The target is a phage integrase SAM-like domain-containing protein from Bacteroidales: MDLTIYMKTVISKLERDRKRPAAHTYRYALKSFMDFSGGEAVPIEVDEVFTPGRLKEYEEWMKGYGKSLNTISTYLRTLKAVYNRLVAEKVLSYEAKLIDNVYT

The starting design is an 87-residue minibinder: SPSPAERAAIMEQLKELGRQLVEASNRNDVAATEEIERQAQELLAQVPPNIAEDMTFEMMQRVYKDENVSDEAYKQRSAVFDRLMAQ

Predicted complex (target, then binder):
């Protein structure tokens, strides 16, 4: 399952539900993660994203570009929300290590 | 590259433009909205692109803190932030 395609469906649902500020936050988090991953045309598999190693690399990448702690926290919490949706849909399995070590 | 004090001053000016954007968009003042966007672009040009993106995001979060906004005002604000983020 491709992260970009999935997140766009979540963004559309948020807009339909009138959760527009959240939809904008998801859109910017997706763009940030696509930039980290090498651009819009690069496929991004959800099981490759939601690992402690990959998310730590993303966090460090954002720090290296001088993003504020508020932005970093917001983008990581947005990805946590996407992860929780994918677990609820049984696309991914819950991993306590991922939640406790990356999203806190 | 701007000093921390210069970055803070730029961010305070962007926060004020955000307040003005809320007011202008709420009254459907397209000309004011376009001028606010132009001024924001001039401020963001003074910082590196990664800092500009962060400042734009912080400005956006402050502008969207209230979810009770008309469809028209939301559309105007979103267009501004999409253009500012594209830089």
């Amino acid at each position: 399952m491709d992260l970009t395609i999935y997140m766009k469906t979540v963004i559309s649902k948020l807009e339909r539900d009138r959760k527009r500020p959240a939809a904008h936050t998801y859109r910017y988090a997706l763009k940030s993660f696509m930039d980290f991953s090498g651009g819009e045309a690069v496929p991004i598999e959800v099981d490759e994203v939601f690992t402690p190693g990959r998310l730590k690399e993303y966090e460090e990448w954002m720090k290296g570009y001088g993003k504020s702690l508020n932005t970093i926290s917001t983008y990581l919490r947005t990805l946590k929300a996407v992860y929780n949706r994918l677990v609820a849909e049984k696309v991914l399995s819950y991993e306590a290590k991922l939640i406790d070590n990356v999203y806190t | 590259s701007p000093s921390p004090a210069e970055r803070a001053a730029i961010m305070e000016q962007l926060k004020e433009l955000g307040r003005q954007l809320v007011e202008a968009s709420n009254r459907n003042d397209v000309a004011a909205t376009e001028e606010i966007e132009r001024q924001a672009q001039e401020l963001l040009a003074q910082v590196p692109p990664n800092i500009a993106e962060d400042m734009t995001f912080e400005m956006m979060q402050r502008v969207y803190k209230d979810e009770n906004v008309s469809d028209e005002a939301y559309k105007q604000r979103s267009a501004v932030f999409d253009r500012l983020m594209a830089q």

The site on the target combines a helical stretch from Arg20 to Tyr28, the adjoining Arg18, and a second patch from Tyr65 to Tyr75. The binder meets it with helix 3, helix 4 and the loop between them. All structures and binding outcomes here are computed predictions, and none has been measured. Every substitution is in the binder and is made on the current lead, initially the starting design.

## Design 1: position 15

Lys15 to Glu produces much tighter predicted binding. Neither side chain holds a steady target contact from helix 1, so the effect is presumably indirect. Elsewhere, binder Phe57 reaches target Thr25, binder Glu58 hydrogen-bonds to target Ser68, and binder Tyr74 moves its hydrogen bond from target His24 to target Glu15. This becomes the current lead.

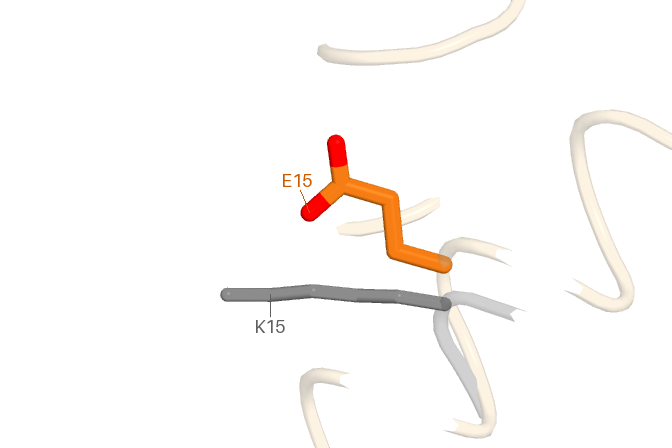
Lys15 to Glu, with the old side chain gray and the new one orange; target residues, blue in close-ups, are too distant to appear. Each close-up shows one of several predicted models, with close polar atoms joined by dashes; the text counts only contacts that most of the models share.

## Design 2: positions 60 and 70

Met60 to Asn with Ser70 to Glu is expected to lower affinity sharply. Met60, in helix 3, rests against target His24 and Tyr28, while loop residue Ser70 only grazes target Arg18 and Arg20. The variant cannot be placed reliably. Short, polar Asn may cover the rings poorly, but either substitution could be responsible.

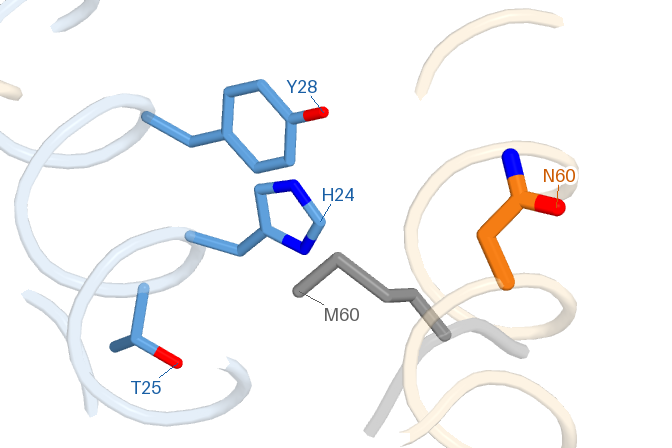
Met60 to Asn, overlaid on the earlier pose, beside target His24, Thr25 and Tyr28.

## Design 3: position 40

Swapping Ala40 to Met gives a stronger predicted binder. Neither residue makes steady contact with the target from helix 2, so the contacts do not explain the gain. Met40 joins Glu15 in the current lead.

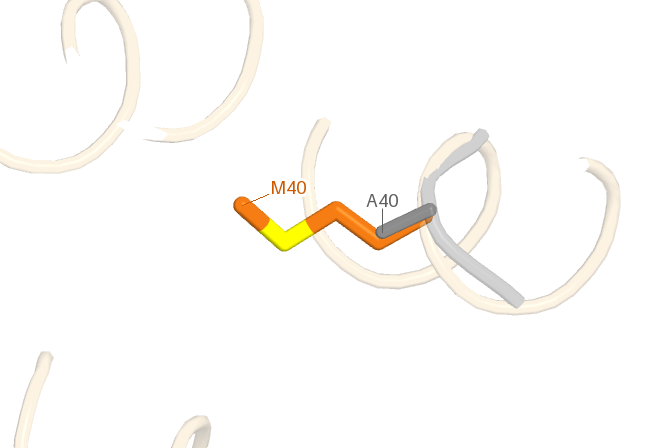
Ala40 to Met, with no target residue close enough to draw.

## Design 4: positions 57 and 60

The variant with Phe57 to His and Met60 to Lys is predicted to be strongly affinity-lowering. Phe57, in helix 3, nestles among target Thr25, Tyr28, Thr71, Thr74 and Tyr75, with Met60 alongside. No dependable binding arrangement emerges, plausibly because polar and charged groups replace two hydrophobic side chains at the centre of the interface.

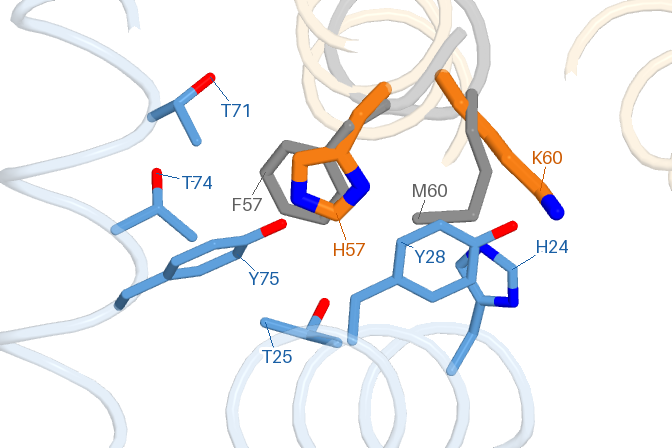
Phe57 to His and Met60 to Lys, near target His24, Tyr28, Thr74 and Tyr75.

## Design 5: positions 61 and 85

Gln61 to Leu with Met85 to Tyr produces tighter modelled binding. In helix 3, Leu61 trades hydrogen bonds with target Asn70 and Thr74 for nonpolar contact with Thr74. In helix 4, Tyr85 keeps the contact with target Tyr28, and its hydroxyl bonds to target Tyr75. Binder Asp82 also gains a bond to target His24, while binder Glu53 loses a salt bridge to target Lys31. Neither substitution can be credited alone, and both enter the current lead.

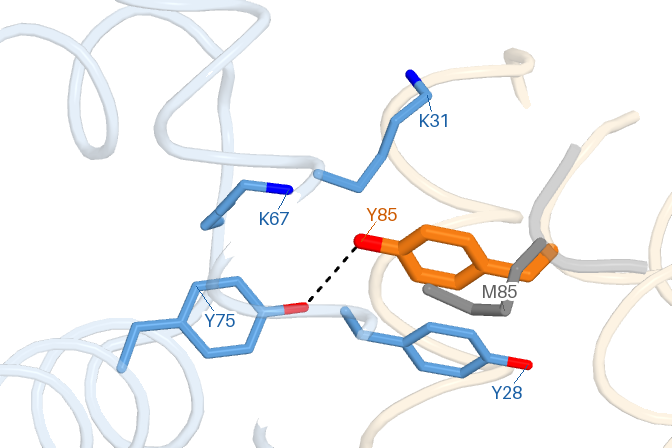
Met85 to Tyr, near target Tyr28, Lys31, Lys67 and Tyr75.

## Design 6: position 71

Asp71 to Thr is expected to leave affinity about the same. Salt bridges from helix 4 to target Arg18 and Arg20 give way to a hydrogen bond with Arg20. The charge pairs may be worth little once the cost of shedding water is paid. The current lead keeps Asp71.

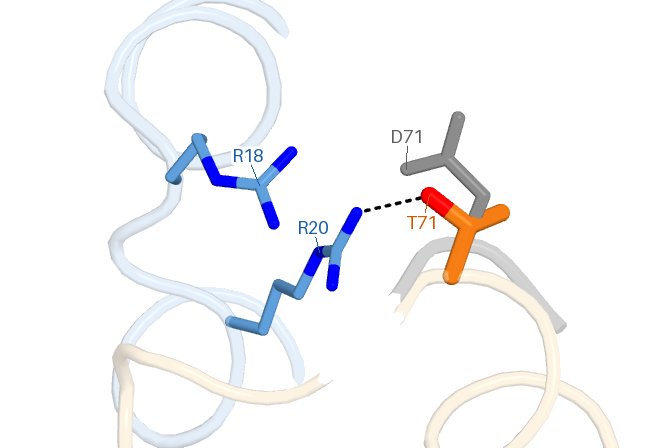
Asp71 to Thr, beside target Arg18 and Arg20.

## Design 7: position 58

Swapping Glu58 to Asp leaves a weaker predicted binder. This helix 3 residue now hydrogen-bonds to target Asn70 instead of Ser68. The charge is unchanged, which suggests that the extra reach of Glu matters.

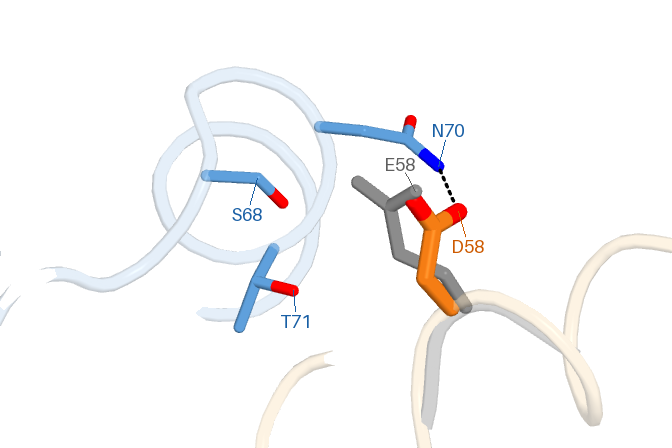
Glu58 to Asp, near target Ser68, Asn70 and Thr71.

## Design 8: positions 58 and 64

Combining Glu58 to Gln with Tyr64 to Phe is predicted to be strongly affinity-lowering. Neutral Gln58 loses the bond to target Ser68 and merely brushes that region. In the loop, Phe64 stays against target Pro21 and His24 but loses Arg20, and binder Val69 loses a backbone bond to target Arg18. This design cannot separate the two effects.

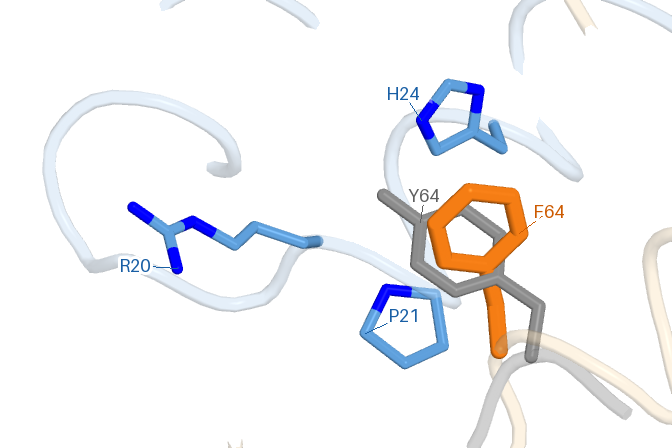
Tyr64 to Phe, beside target Arg20, Pro21 and His24.

## Design 9: positions 70 and 81

Ser70 to Ile with Phe81 to Thr produces much weaker predicted binding. Ser70 is peripheral, and Phe81 hydrogen-bonds to target Tyr28 through its backbone. Thr could keep that bond, yet the complex has no trustworthy arrangement. Losing the ring might unsettle helix 4, or branched Ile might strain the loop.

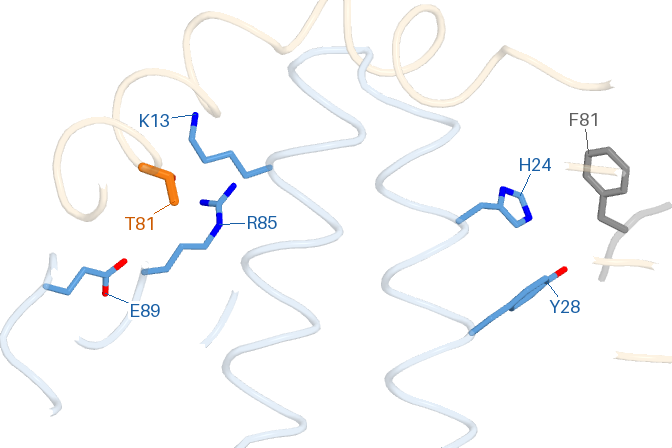
Phe81 to Thr, overlaid on the earlier pose, with target residues including His24 and Tyr28.

## Design 10: positions 57 and 74

Phe57 to Trp with Tyr74 to Glu is expected to reduce affinity greatly. Tyr74, in helix 4, lies against target Arg20 and bonds to target Glu15. The variant finds no convincing fit. Trp may crowd the space Phe57 fills, and Glu74 may be repelled by target Glu15.

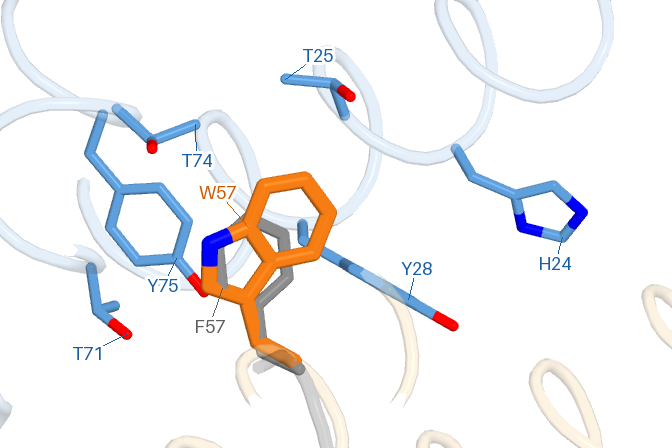
Phe57 to Trp, amid target Thr25, Tyr28, Thr71, Thr74 and Tyr75.

## Design 11: position 50

Swapping Asn50 to Phe leaves a much weaker predicted binder. In helix 3, Asn50 hydrogen-bonds to the backbone of target Tyr65. Phe touches target Trp61, Tyr65 and Lys67 but cannot form that bond, and binder Glu53 loses its hold on Tyr65. Broader contact apparently fails to replace these specific interactions.

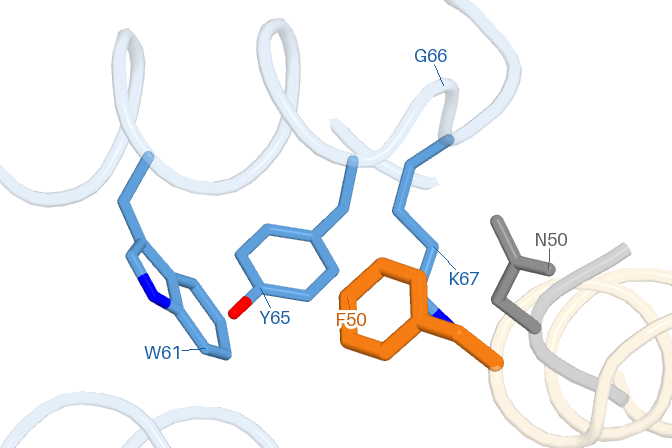
Asn50 to Phe, near target Trp61, Tyr65, Gly66 and Lys67.

## Design 12: position 58

The Glu58 to Lys variant is predicted to be strongly affinity-lowering. Lys cannot accept the hydrogen bond from target Ser68 and brings positive charge to a site already rich in it. Its placement on the target is uncertain. Together with the Asp result, this suggests that both length and charge count.

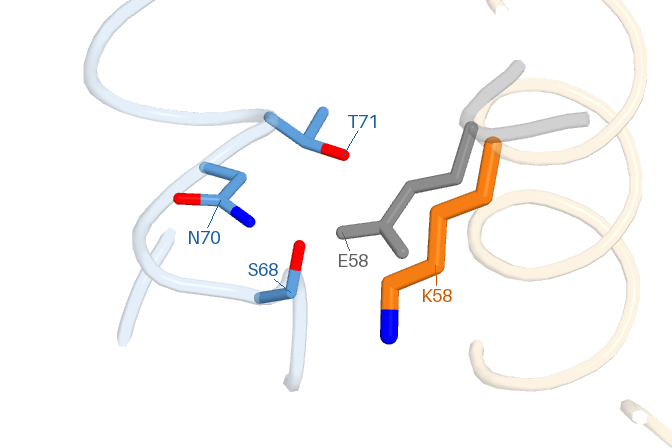
Glu58 to Lys, near target Ser68, Asn70 and Thr71.

## Design 13: positions 57 and 78

Phe57 to Met with Ser78 to Asp produces far weaker modelled binding. Met57 keeps target Tyr28 and Tyr75 but loses Thr25, Thr71 and Thr74. In helix 4, Asp78 bonds to target His24, which Ser only skimmed. Flexible Met may underfill the space left by the ring, though Asp78 could also contribute to the loss.

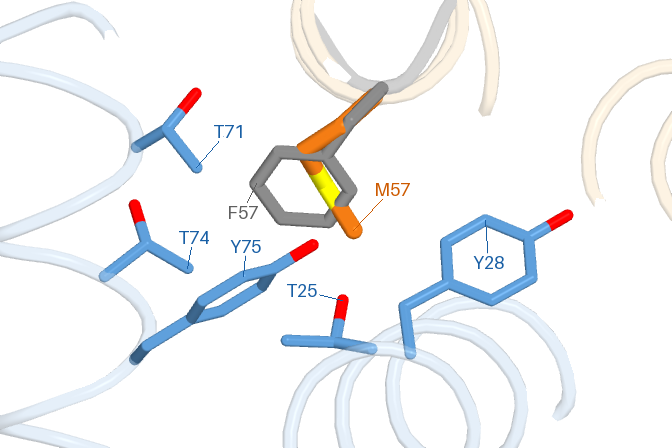
Phe57 to Met, amid target Thr25, Tyr28, Thr71, Thr74 and Tyr75.

## Design 14: positions 53 and 74

Glu53 to Lys with Tyr74 to Pro is expected to lower affinity steeply. Glu53, in helix 3, bonds to target Tyr65 and pairs with target Lys67, which Lys would likely repel. Pro removes the ring beside target Arg20 and may distort helix 4. Either could explain why no reliable complex emerges.

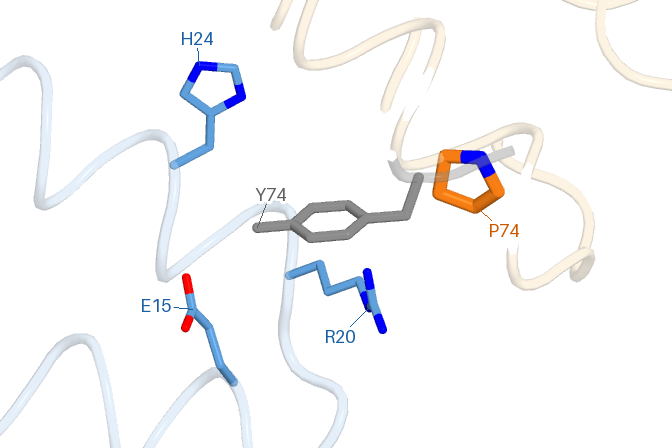
Tyr74 to Pro, near target Glu15, Arg20 and His24.

## Design 15: positions 54 and 57

Swapping Asp54 to Glu and Phe57 to Arg leaves a far weaker predicted binder. Asp54, in helix 3, hydrogen-bonds to target Thr71 and to both the backbone and side chain of target Ser68. The variant's position is unresolved. Glu may overshoot these partners, while Arg would put a charge in the largely nonpolar space around Phe57.

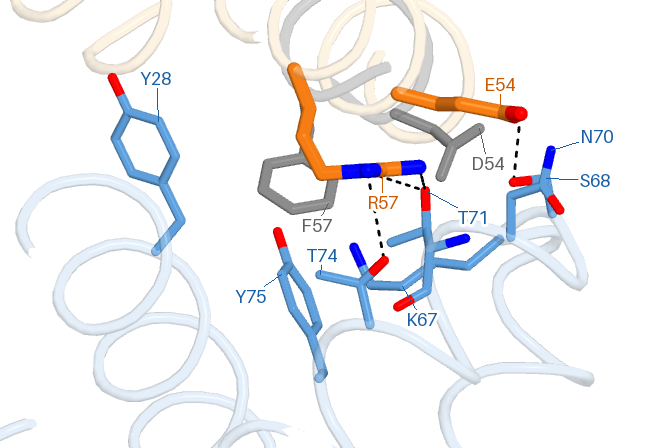
Asp54 to Glu and Phe57 to Arg, near target Tyr28, Ser68, Thr71 and Tyr75.

## Design 16: position 54

The Asp54 to Ser variant is predicted to be strongly affinity-lowering. Ser keeps the bond to the backbone of target Ser68 but loses those to its side chain and to Thr71. A lone hydroxyl seems unable to replace a carboxylate that serves several partners.

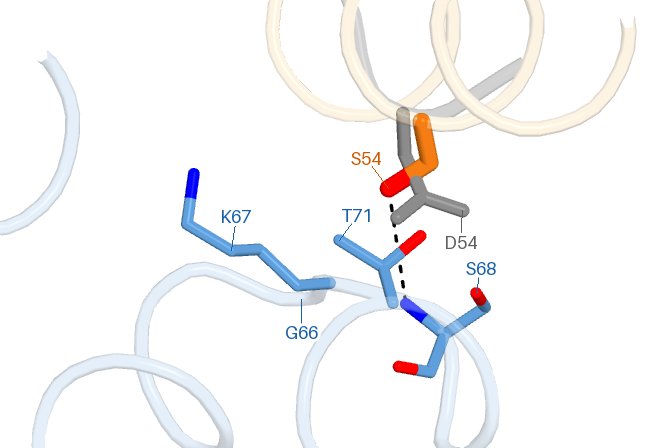
Asp54 to Ser, beside target Gly66, Lys67, Ser68 and Thr71.

## Design 17: position 70

Ser70 to Gly produces essentially unaltered predicted binding. Both residues only graze target Arg18 and Arg20, so the hydroxyl appears dispensable. Whether larger residues fit remains open, since Glu and Ile each came with a second substitution. The current lead keeps Ser70.

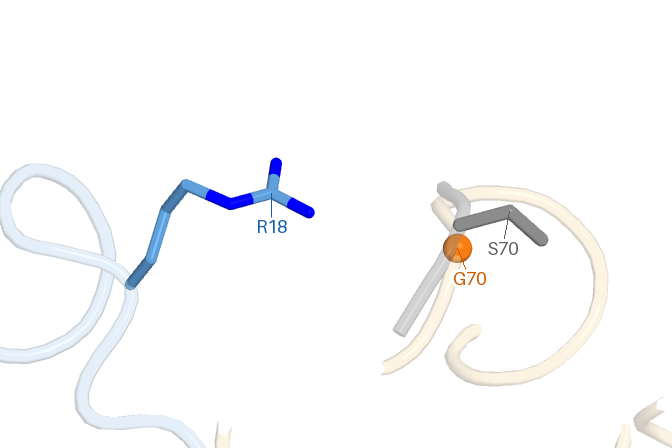
Ser70 to Gly, near target Arg18.

## Design 18: position 64

Tyr64 to Phe alone is expected to lower affinity sharply. The ring again keeps target Pro21 and His24 but loses Arg20, and binder Asp54 loses its bond to the side chain of target Ser68. The hydroxyl may help seat the loop, and its removal could suffice to explain design 8.

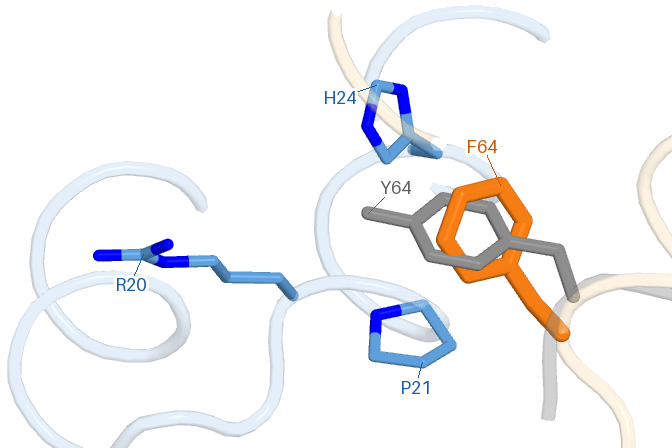
Tyr64 to Phe, beside target Arg20, Pro21 and His24.

## Design 19: positions 64 and 82

Swapping Tyr64 to His and Asp82 to Glu leaves a much weaker predicted binder. The smaller His64 retains only target His24. In helix 4, Glu82 loses hydrogen bonds to target His24 and Tyr28 and a salt bridge to target Arg27, perhaps because it is too long. Either substitution could drive the decline.

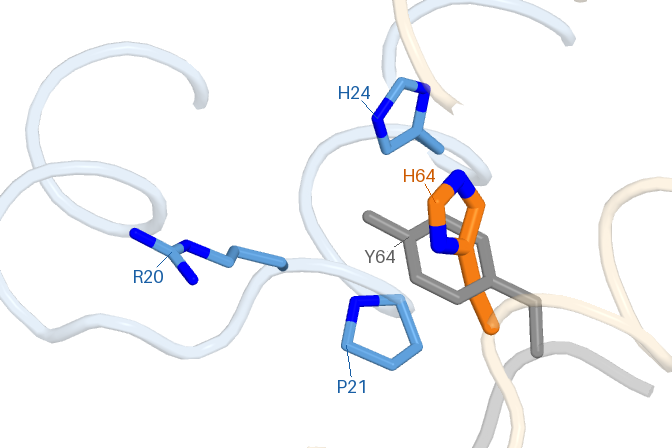
Tyr64 to His, beside target Arg20, Pro21 and His24.

## What the predictions favor

Design 5 is the best overall, carrying Lys15 to Glu, Ala40 to Met, Gln61 to Leu and Met85 to Tyr. It is confidently modelled and predicted to bind far better than the start.

Its sequence is: SPSPAERAAIMEQLEELGRQLVEASNRNDVAATEEIERQMQELLAQVPPNIAEDMTFEMMLRVYKDENVSDEAYKQRSAVFDRLYAQ

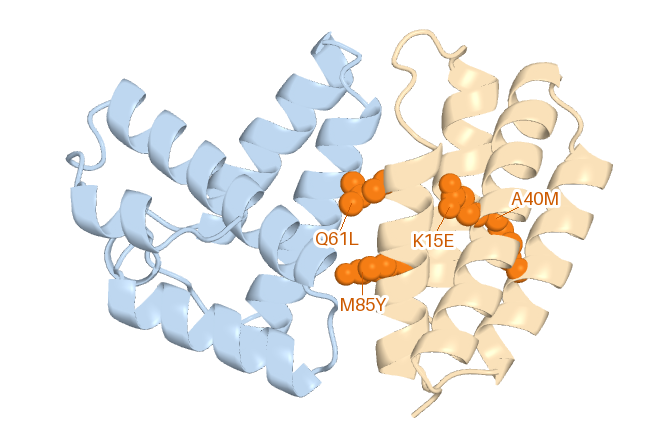
The final complex, with the target pale blue, the binder pale orange and the substituted side chains as orange spheres.

The predictions favor a hydrophobic centre, with binder Phe57 and Met60 against target Tyr28 and its neighbors, flanked by the Leu61 and Tyr85 pair. Every replacement of Phe57 or Met60 fares poorly, though always alongside another substitution. Glu15 and Met40 help without steady target contact.

Single substitutions give the clearest support to the binder's polar contacts: the Asn50 amide at target Tyr65, a short carboxylate at 54 and a longer one at 58 around target Ser68, and Tyr64, hydroxyl included, beside target Arg20. Paired substitutions more tentatively support Glu53, Tyr74, Phe81 and Asp82, while Gly70 and Thr71 are tolerated. The changes to avoid are added positive charge on the binding face of helix 3, bulk in place of a specific hydrogen bond, and seemingly conservative swaps that shorten Glu58 or remove the hydroxyl of Tyr64.